Side-chain preferences of an antibody Fv directed at the serine phosphorylation site of HPr

The serine phosphorylation site of the bacterial phosphocarrier protein HPr presents a binder with a chemically mixed surface. Aliphatic side chains on neighboring helices lie beside serine hydroxyls, a lysine in a loop and acidic residues on the adjoining strands. An antibody has to cover the nonpolar parts while compensating the polar groups for the water they lose. The HPr considered here comes from the Terrabacteria group.

Target sequence: MEKEIIVKSTTGLHASLAVKIVQTASKYAVEIELHYQDKVVDLKSILGLMSLAIPQGQNVRIVATGKNAEAAINDIAAILE

Starting Fv, heavy and light variable domains: VH: QVQLQESGPGLVKPSETLSLTCTVSGFTSRFLIIHWVRQAPGKGLEWLGVINTQENTAYNTPFTSRLTISVDTSKNQFSLKLSSVTAADTAVYYCARELSTGLAHWGQGTLVTVSS VL: EIVLTQSPDFQSVTPKEKVTITCRASQSEYQFFHWYQQKPDQSPKLLIKHTSELESGIPSRFSGSGSGTDFTLTINSLEAEDAATYYCQQRGVDSSTFGQGTKLEIK

Modelled complex:
């Protein structure tokens, strides 16, 4: 299950947004990852997510597998859009 | 299930380098995030640092000059090196796997004693 | 650096009682908050993640709450097997610290 999303937050993917993403992803029994350029990070890990420093307007791809993957992706998309 | 095993020498001389390896086996994920945590005898838990399979790291501030954490992804082996050790570095050393920011899986720990 | 201060350091309690352990962070930042149980000669075990989320396999008598700088672990109707040392942890972007621990003994 996957979805392409444009990061619309005015400051890009910053610490408070990243914490919210990780909290939200952690509610689901899924493997969920973010693809940005040539890099892939676990959306349940703050270490990798913050290392990307994604600016506003960038395109990312969210990929999830497992129970309720679609719901997890939709919740993450709502945070980023 | 995921198993973590610390290994290394139990005795290290003062001023030398403490070297440990954490081997991760069982269930595999391409995202391994491993922390090192130590516990001096009778004391609490002390966080040392973290590394992921993409080699991003973070270290506890007092250790930044002495501590190196590394990974060999072909073997799922994570290493810790702590230089210039003293008796204050005597502790049980744990590796632990992070899932959803929490340390969900822990090794059994290995005691390292710093003594002449 | 964020310092976590737990209270109490030690408590002797009777089975079936409600136990509350507190953890205070020296400052509020963008961070995650977890609780661990450690029995003698054992590795720590994750109980609660993200302040209030019970880890899989942990009995429902354990619960967590808090916000800002003040966090609480609650054991509702204590059982003898809950005698252990409990640690809180904050996990930040590139850092982590543990509280000093709270030892619970059963009368």
């Amino acid at each position: 299950m996957e979805k392409e999303i444009i990061v619309k937050s005015t400051t890009g993917l910053h610490a408070s947004l990243a914490v919210k993403i990780v909290q939200t992803a952690s509610k689901y029994a899924v493997e969920i990852e973010l693809h940005y350029q040539d890099k892939v990070v676990d959306l349940k890990s703050i270490l990798g997510l913050m290392s990307l420093a994604i600016p506003q307007g960038q395109n990312v791809r969210i990929v999830a597998t497992g129970k309720n993957a679609e719901a997890a992706i939709n919740d993450i998309a709502a945070i980023l859009e | 299930q995921v198993q973590l095993q610390e290994s290394g020498p139990g005795l290290v001389k003062p001023s030398e380098t403490l070297s440990l390896t954490c081997t991760v086996s069982g269930f595999t994920s391409r995202f391994l995030i491993i922390h090192w945590v130590r516990q001096a005898p009778g004391k609490g838990l002390e966080w040392l640092g973290v590394i992921n399979t993409q080699e991003n790291t973070a270290y506890n501030t007092p250790f930044t000059s002495r501590l190196t954490i590394s990974v060999d992804t072909s073997k799922n082996q994570f290493s810790l090196k702590l230089s210039s050790v003293t008796a204050a570095d005597t502790a049980v050393y744990y590796c632990a796997r992070e899932l959803s920011t929490g340390l969900a899986h822990w090794g059994q720990g290995t005691l390292v004693t710093v003594s002449s | 650096e964020i310092v976590l201060t737990q209270s109490p350091d030690f408590q002797s309690v009777t089975p079936k009682e409600k136990v509350t352990i507190t953890c205070r962070a020296s400052q509020s930042e963008y961070q995650f908050f977890h609780w661990y149980q450690q029995k003698p000669d054992q590795s720590p075990k994750l109980l609660i993640k993200h302040t209030s989320e019970l880890e899989s396999g942990i009995p429902s008598r354990f619960s967590g709450s808090g916000s800002g700088t003040d966090f609480t672990l609650t054991i509702n109707s204590l059982e003898a097997e809950d005698a252990a040392t409990y640690y809180c942890q904050q996990r930040g972007v590139d850092s982590s610290t543990f509280g000093q621990g709270t030892k619970l003994e059963i009368k």

All structures and outcomes are computed predictions, and none has been tested experimentally. Binder residues carry the prefix H: or L: for the heavy or light chain, and target residues have no prefix. Numbering is sequential along each chain and follows no antibody scheme. Each variant is made from, and compared with, the best design so far, called the template.

In the starting model, CDR-H1 lies against the target's strands and Ser45, while CDR-H2 gathers around Leu47. The light chain covers helical surface, with CDR-L1 along the stretch from Ala15 to Gln23 and L:Val93 of CDR-L3 against Ile46 and Met50.

The mutation H:S100M, in CDR-H3, is predicted to be very harmful. H:Ser100 only grazes Ser26 and Lys44, and with methionine the complex can no longer be modelled with confidence. The longer side chain may need more room than this spot offers.

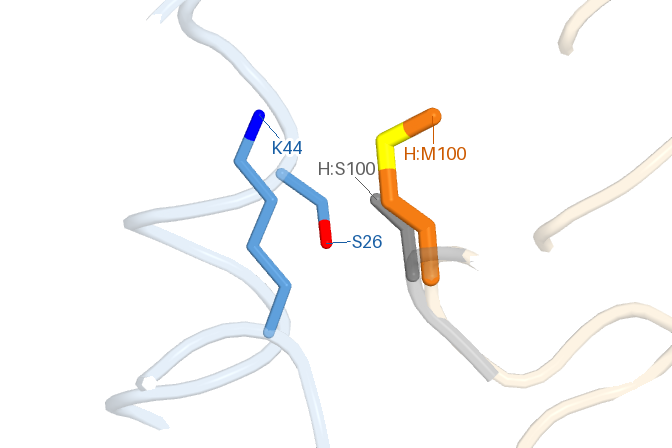
H:S100M is shown with Ser26 and Lys44, with the old side chain in gray, the new one in orange and the target residues in blue. In every panel, a dashed line is a polar contact in that particular model; only those that persist from model to model count as bonds in the text.

At the neighboring position, H:L99T leaves predicted affinity about the same. Neither leucine nor the smaller, more polar threonine keeps a steady contact with HPr, which probably explains the tolerance. The template retains leucine.

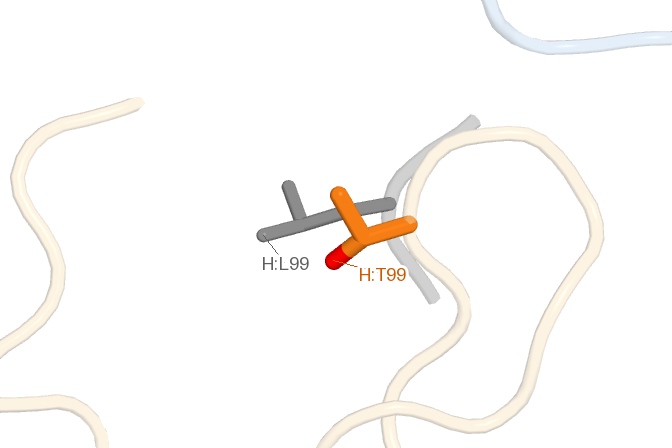
H:L99T is shown with no target residue near enough to be drawn.

In CDR-L2, L:H50Q is computed to be neutral. L:His50 brushes Ser26, whereas glutamine forms a hydrogen bond to it. Such a bond may do little more than replace one to water, and the mutation is not carried forward.

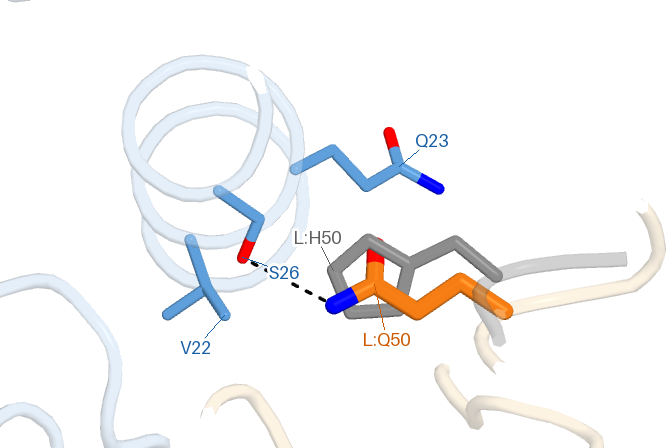
L:H50Q is shown with Val22, Gln23 and Ser26.

The H:S100Y variant is a far poorer predicted binder. Serine's light contact with Ser26 and Lys44 gives way to an uncertain binding geometry. Tyrosine retains a hydroxyl, so the bulk of its ring is the likelier difficulty.

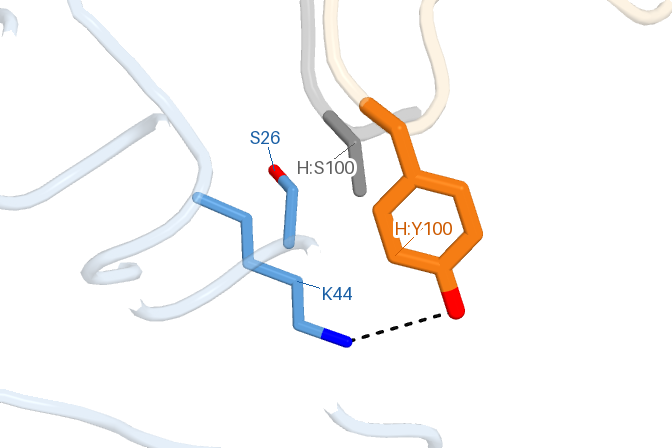
H:S100Y is shown with Ser26 and Lys44.

Together, H:F27N and H:I33K in CDR-H1 are strongly disfavored by the calculation. In the template, H:Phe27 has no lasting target contact and H:Ile33 rests against Ser45, but the variant cannot be placed reliably on HPr. Lysine may be poorly accommodated beside Ser45, or the loop may need the phenylalanine to hold its shape. The paired mutations do not separate these possibilities.

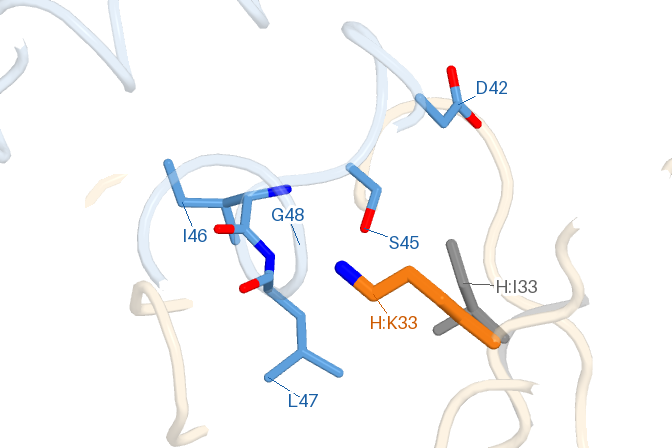
H:I33K is shown with Asp42, Ser45, Ile46, Leu47 and Gly48, with the variant laid onto the template's pose.

With H:S100R, predicted affinity is much lower. No dependable arrangement of the complex emerges once arginine replaces the serine near Ser26 and Lys44. Repulsion from Lys44 could contribute, although the similar results for uncharged methionine and tyrosine point to size.

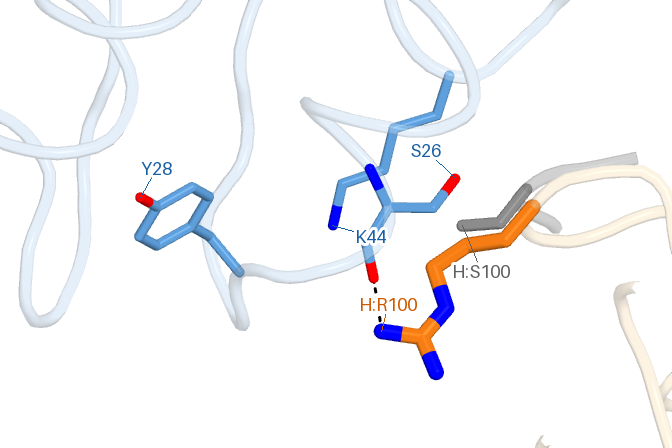
H:S100R is shown with Ser26, Tyr28 and Lys44.

Also in CDR-H3, H:E98Y is computed to be highly unfavorable. H:Glu98 makes only marginal contact with Ser45, and the tyrosine variant is too uncertain for contacts to be assigned. So slight a contact does not explain the loss, which may reflect either the missing charge or the added ring.

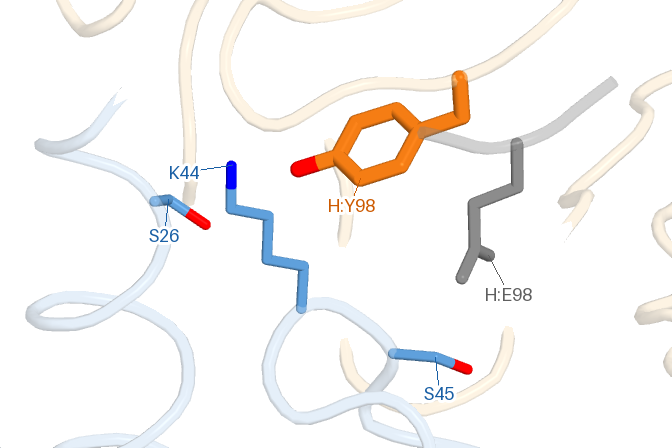
H:E98Y is shown with Ser26, Lys44 and Ser45.

The charge reversal H:R30D in CDR-H1 lowers predicted affinity sharply. H:Arg30 forms a salt bridge with Glu33 on a target strand, and the aspartate variant has no well-defined binding mode. Aspartate cannot make that bridge and would be expected to repel the glutamate.

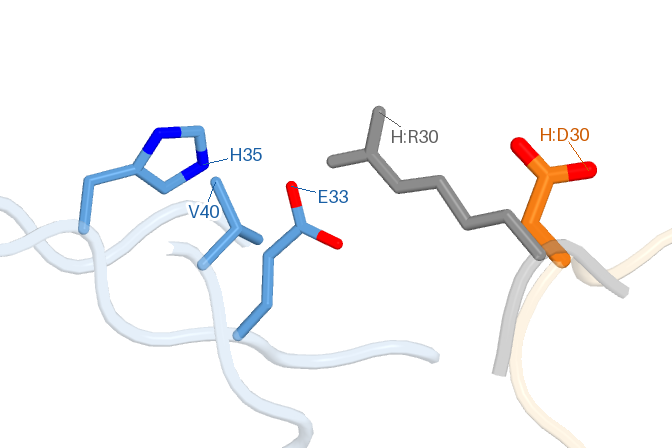
H:R30D is shown with Glu33, His35 and Val40.

H:T101R, in CDR-H3, gives a much poorer predicted binder. Threonine sits just within reach of Val22 and Lys44, while arginine leaves the position of the Fv unresolved. A long cationic side chain plausibly crowds the target and brings like charge toward Lys44.

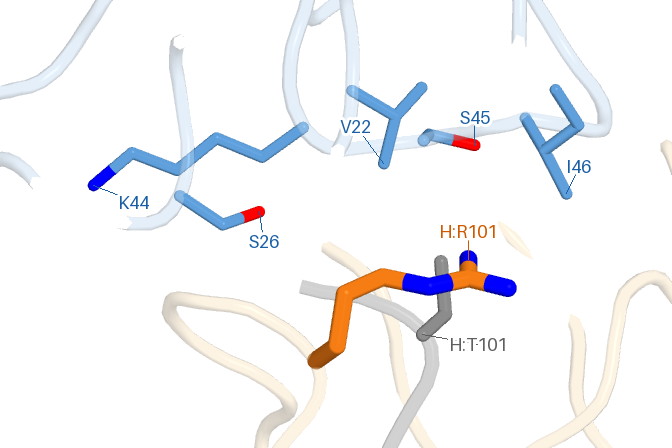
H:T101R is shown with Val22, Ser26, Lys44, Ser45 and Ile46.

The mutation H:R30T is heavily disfavored by the calculation. The arginine that pairs with Glu33 is gone, and no reliable complex is obtained. Because threonine is neutral, losing the arginine and its salt bridge appears costly even without added repulsion.

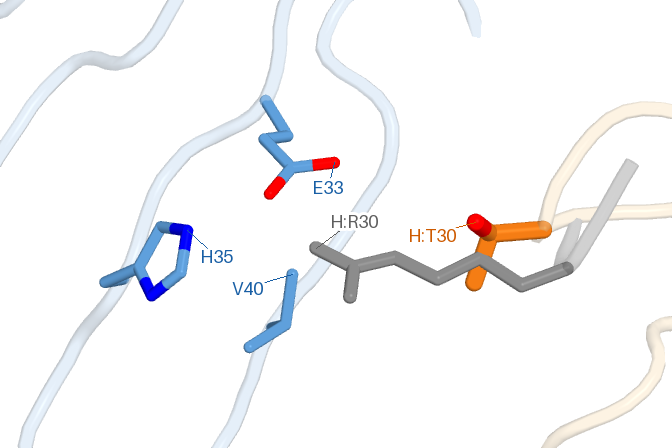
H:R30T is shown with Glu33, His35 and Val40.

In CDR-L1, L:F32Y is predicted to be harmful. L:Phe32 nestles among Val19, Val22, Gln23 and Ile46, whereas the tyrosine variant has no secure placement. The only addition is a hydroxyl, which may lack space or a hydrogen-bond partner in this largely nonpolar patch between helices.

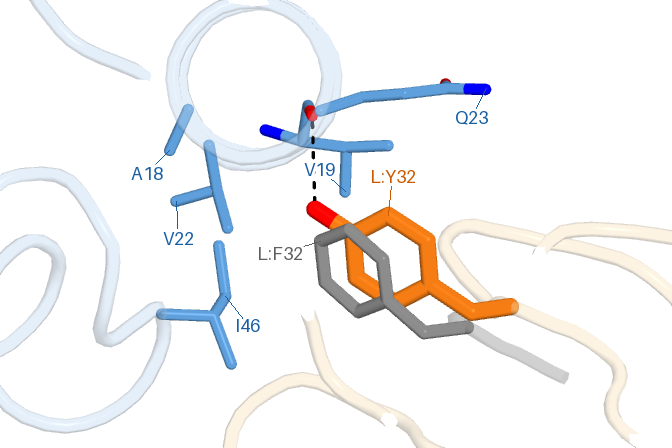
L:F32Y is shown with Ala18, Val19, Val22, Gln23 and Ile46.

For H:S100F, the computed effect is very unfavorable. The glancing contacts of serine with Ser26 and Lys44 are again replaced by an ill-defined complex. Flexible, aromatic and charged replacements all fare alike, which suggests that a residue with little direct contact can still occupy a tight space or be needed for loop shape.

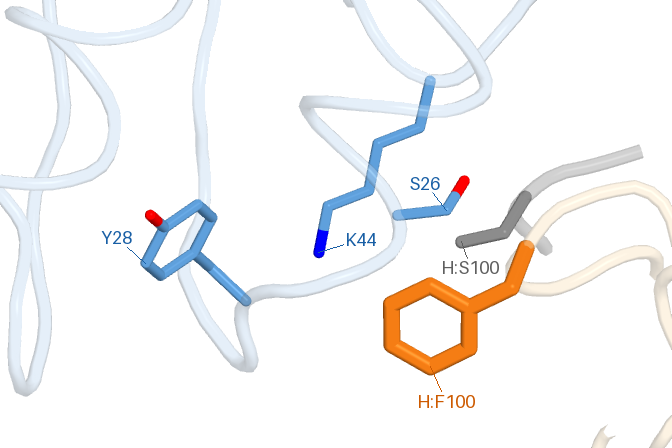
H:S100F is shown with Ser26, Tyr28 and Lys44.

The variant combining H:R30Y and H:I33L has far lower predicted affinity. It alters both the salt bridge to Glu33 and the packing against Ser45, and its own contacts cannot be established. The other mutations of H:Arg30 suggest that losing arginine is sufficient explanation, so the effect of leucine remains unknown.

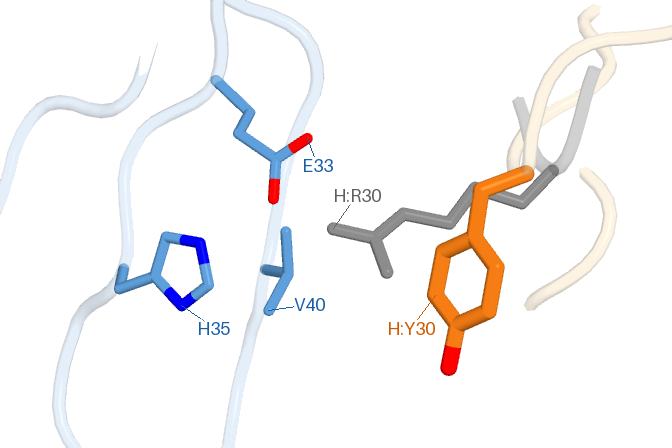
H:R30Y is shown with Glu33, His35 and Val40, with the variant superposed on the template's pose.

H:F31P, in CDR-H1, is disfavored by the calculation. The phenylalanine ring spreads across the strand residues Glu33, Val40, Val41 and Asp42, and with proline the docking becomes uncertain. Proline offers much less surface and restricts the backbone, either of which could account for the result.

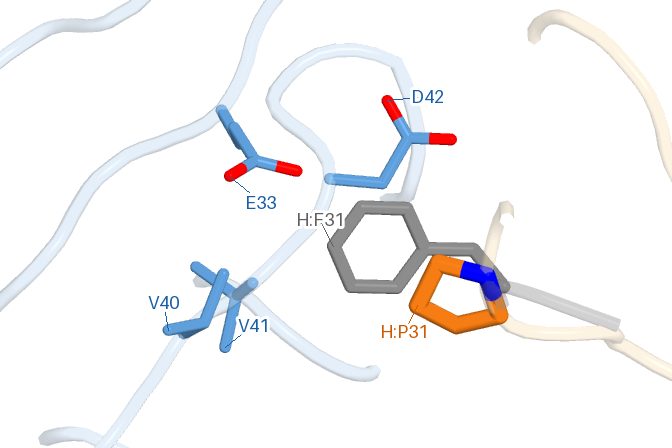
H:F31P is shown with Glu33, Val40, Val41 and Asp42.

In CDR-L1, L:Y30D is predicted to be very helpful, and this variant becomes the template. Aspartate lies against Ala15 and Ser16, as tyrosine does, so the contacts alone do not explain the gain. These residues sit near the amino-terminal end of a helix, where a small, negatively charged side chain may be a better electrostatic match.

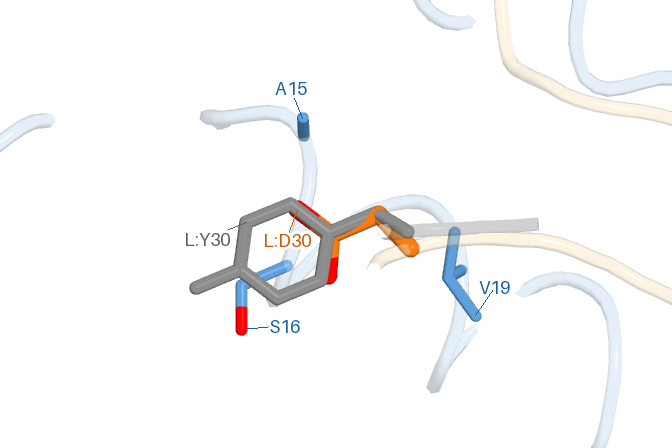
L:Y30D is shown with Ala15, Ser16 and Val19.

Adding L:Q31S in CDR-L1 and L:E53T in CDR-L2 yields a better predicted binder, and both join L:Y30D in the template. L:Gln31 skims Val19, and the serine lightly touches both Val19 and Gln23. Neither L:Glu53 nor L:Thr53 engages the target consistently. These small differences offer no clear explanation, and neither mutation can be credited separately.

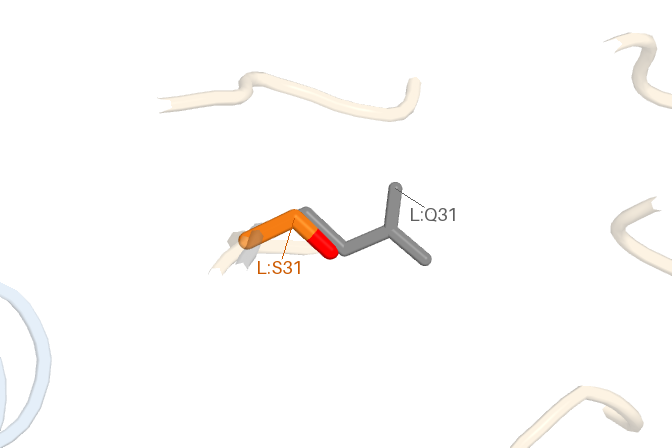
L:Q31S is shown with no target residue close enough to be drawn.

In CDR-H1, H:I33D is favored by the calculation and is carried forward. Where isoleucine simply rests against Ser45, aspartate forms a hydrogen bond with it. A short carboxylate probably gives this loop serine a polar partner that a hydrocarbon cannot supply. The lysine and leucine variants fit that reading, although each carries a second mutation.

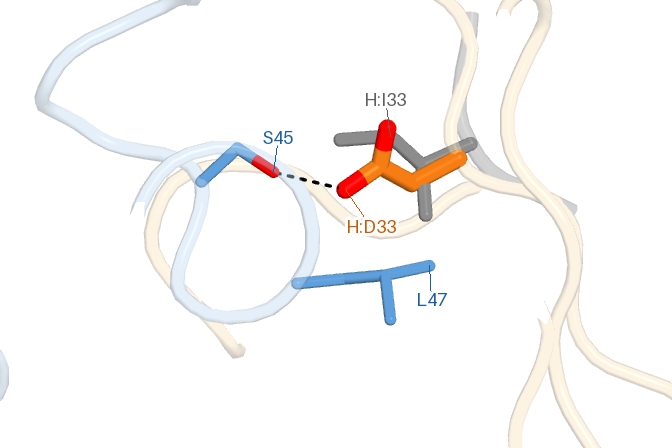
H:I33D is shown with Ser45 and Leu47.

The best design overall carries H:I33D, L:Y30D, L:Q31S and L:E53T. It is a far better predicted binder than the starting Fv, and its interface is modelled with confidence.

Final Fv: VH: QVQLQESGPGLVKPSETLSLTCTVSGFTSRFLDIHWVRQAPGKGLEWLGVINTQENTAYNTPFTSRLTISVDTSKNQFSLKLSSVTAADTAVYYCARELSTGLAHWGQGTLVTVSS VL: EIVLTQSPDFQSVTPKEKVTITCRASQSEDSFFHWYQQKPDQSPKLLIKHTSTLESGIPSRFSGSGSGTDFTLTINSLEAEDAATYYCQQRGVDSSTFGQGTKLEIK

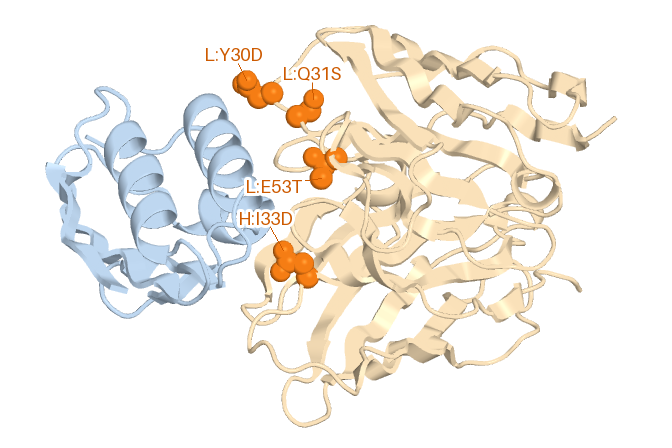
The whole final complex is shown with HPr in pale blue, the Fv in pale orange and the side chains that differ from the start as orange spheres.

The predictions favor a binder that gives each part of this site its own chemistry. On the strands, they favor a long cationic side chain, H:Arg30, opposite Glu33, and an aromatic ring, H:Phe31, across Val40 to Asp42. Short acidic side chains are preferred at H:Asp33, which hydrogen bonds to Ser45, and at L:Asp30, which lies against Ser16 and Val19 in the final model. The patch formed by Val19, Val22, Gln23 and Ile46 suits the plain ring of L:Phe32, while L:Ser31 and L:Thr53 are supported only as a pair.

In the rest of the modelled interface, H:Val50, H:Asn52 and H:Asn56 surround Leu47, H:Asn56 also hydrogen bonds to Ser51, and L:Val93 covers Ala15, Ile46 and Met50. No variant tests these positions. In CDR-H3, the predictions favor keeping H:Glu98 and the small residues H:Ser100 and H:Thr101, the last of which now meets Ile46. They disfavor bulky replacements at those three positions, loss of H:Arg30, proline in place of H:Phe31 and a hydroxyl on the ring of L:Phe32.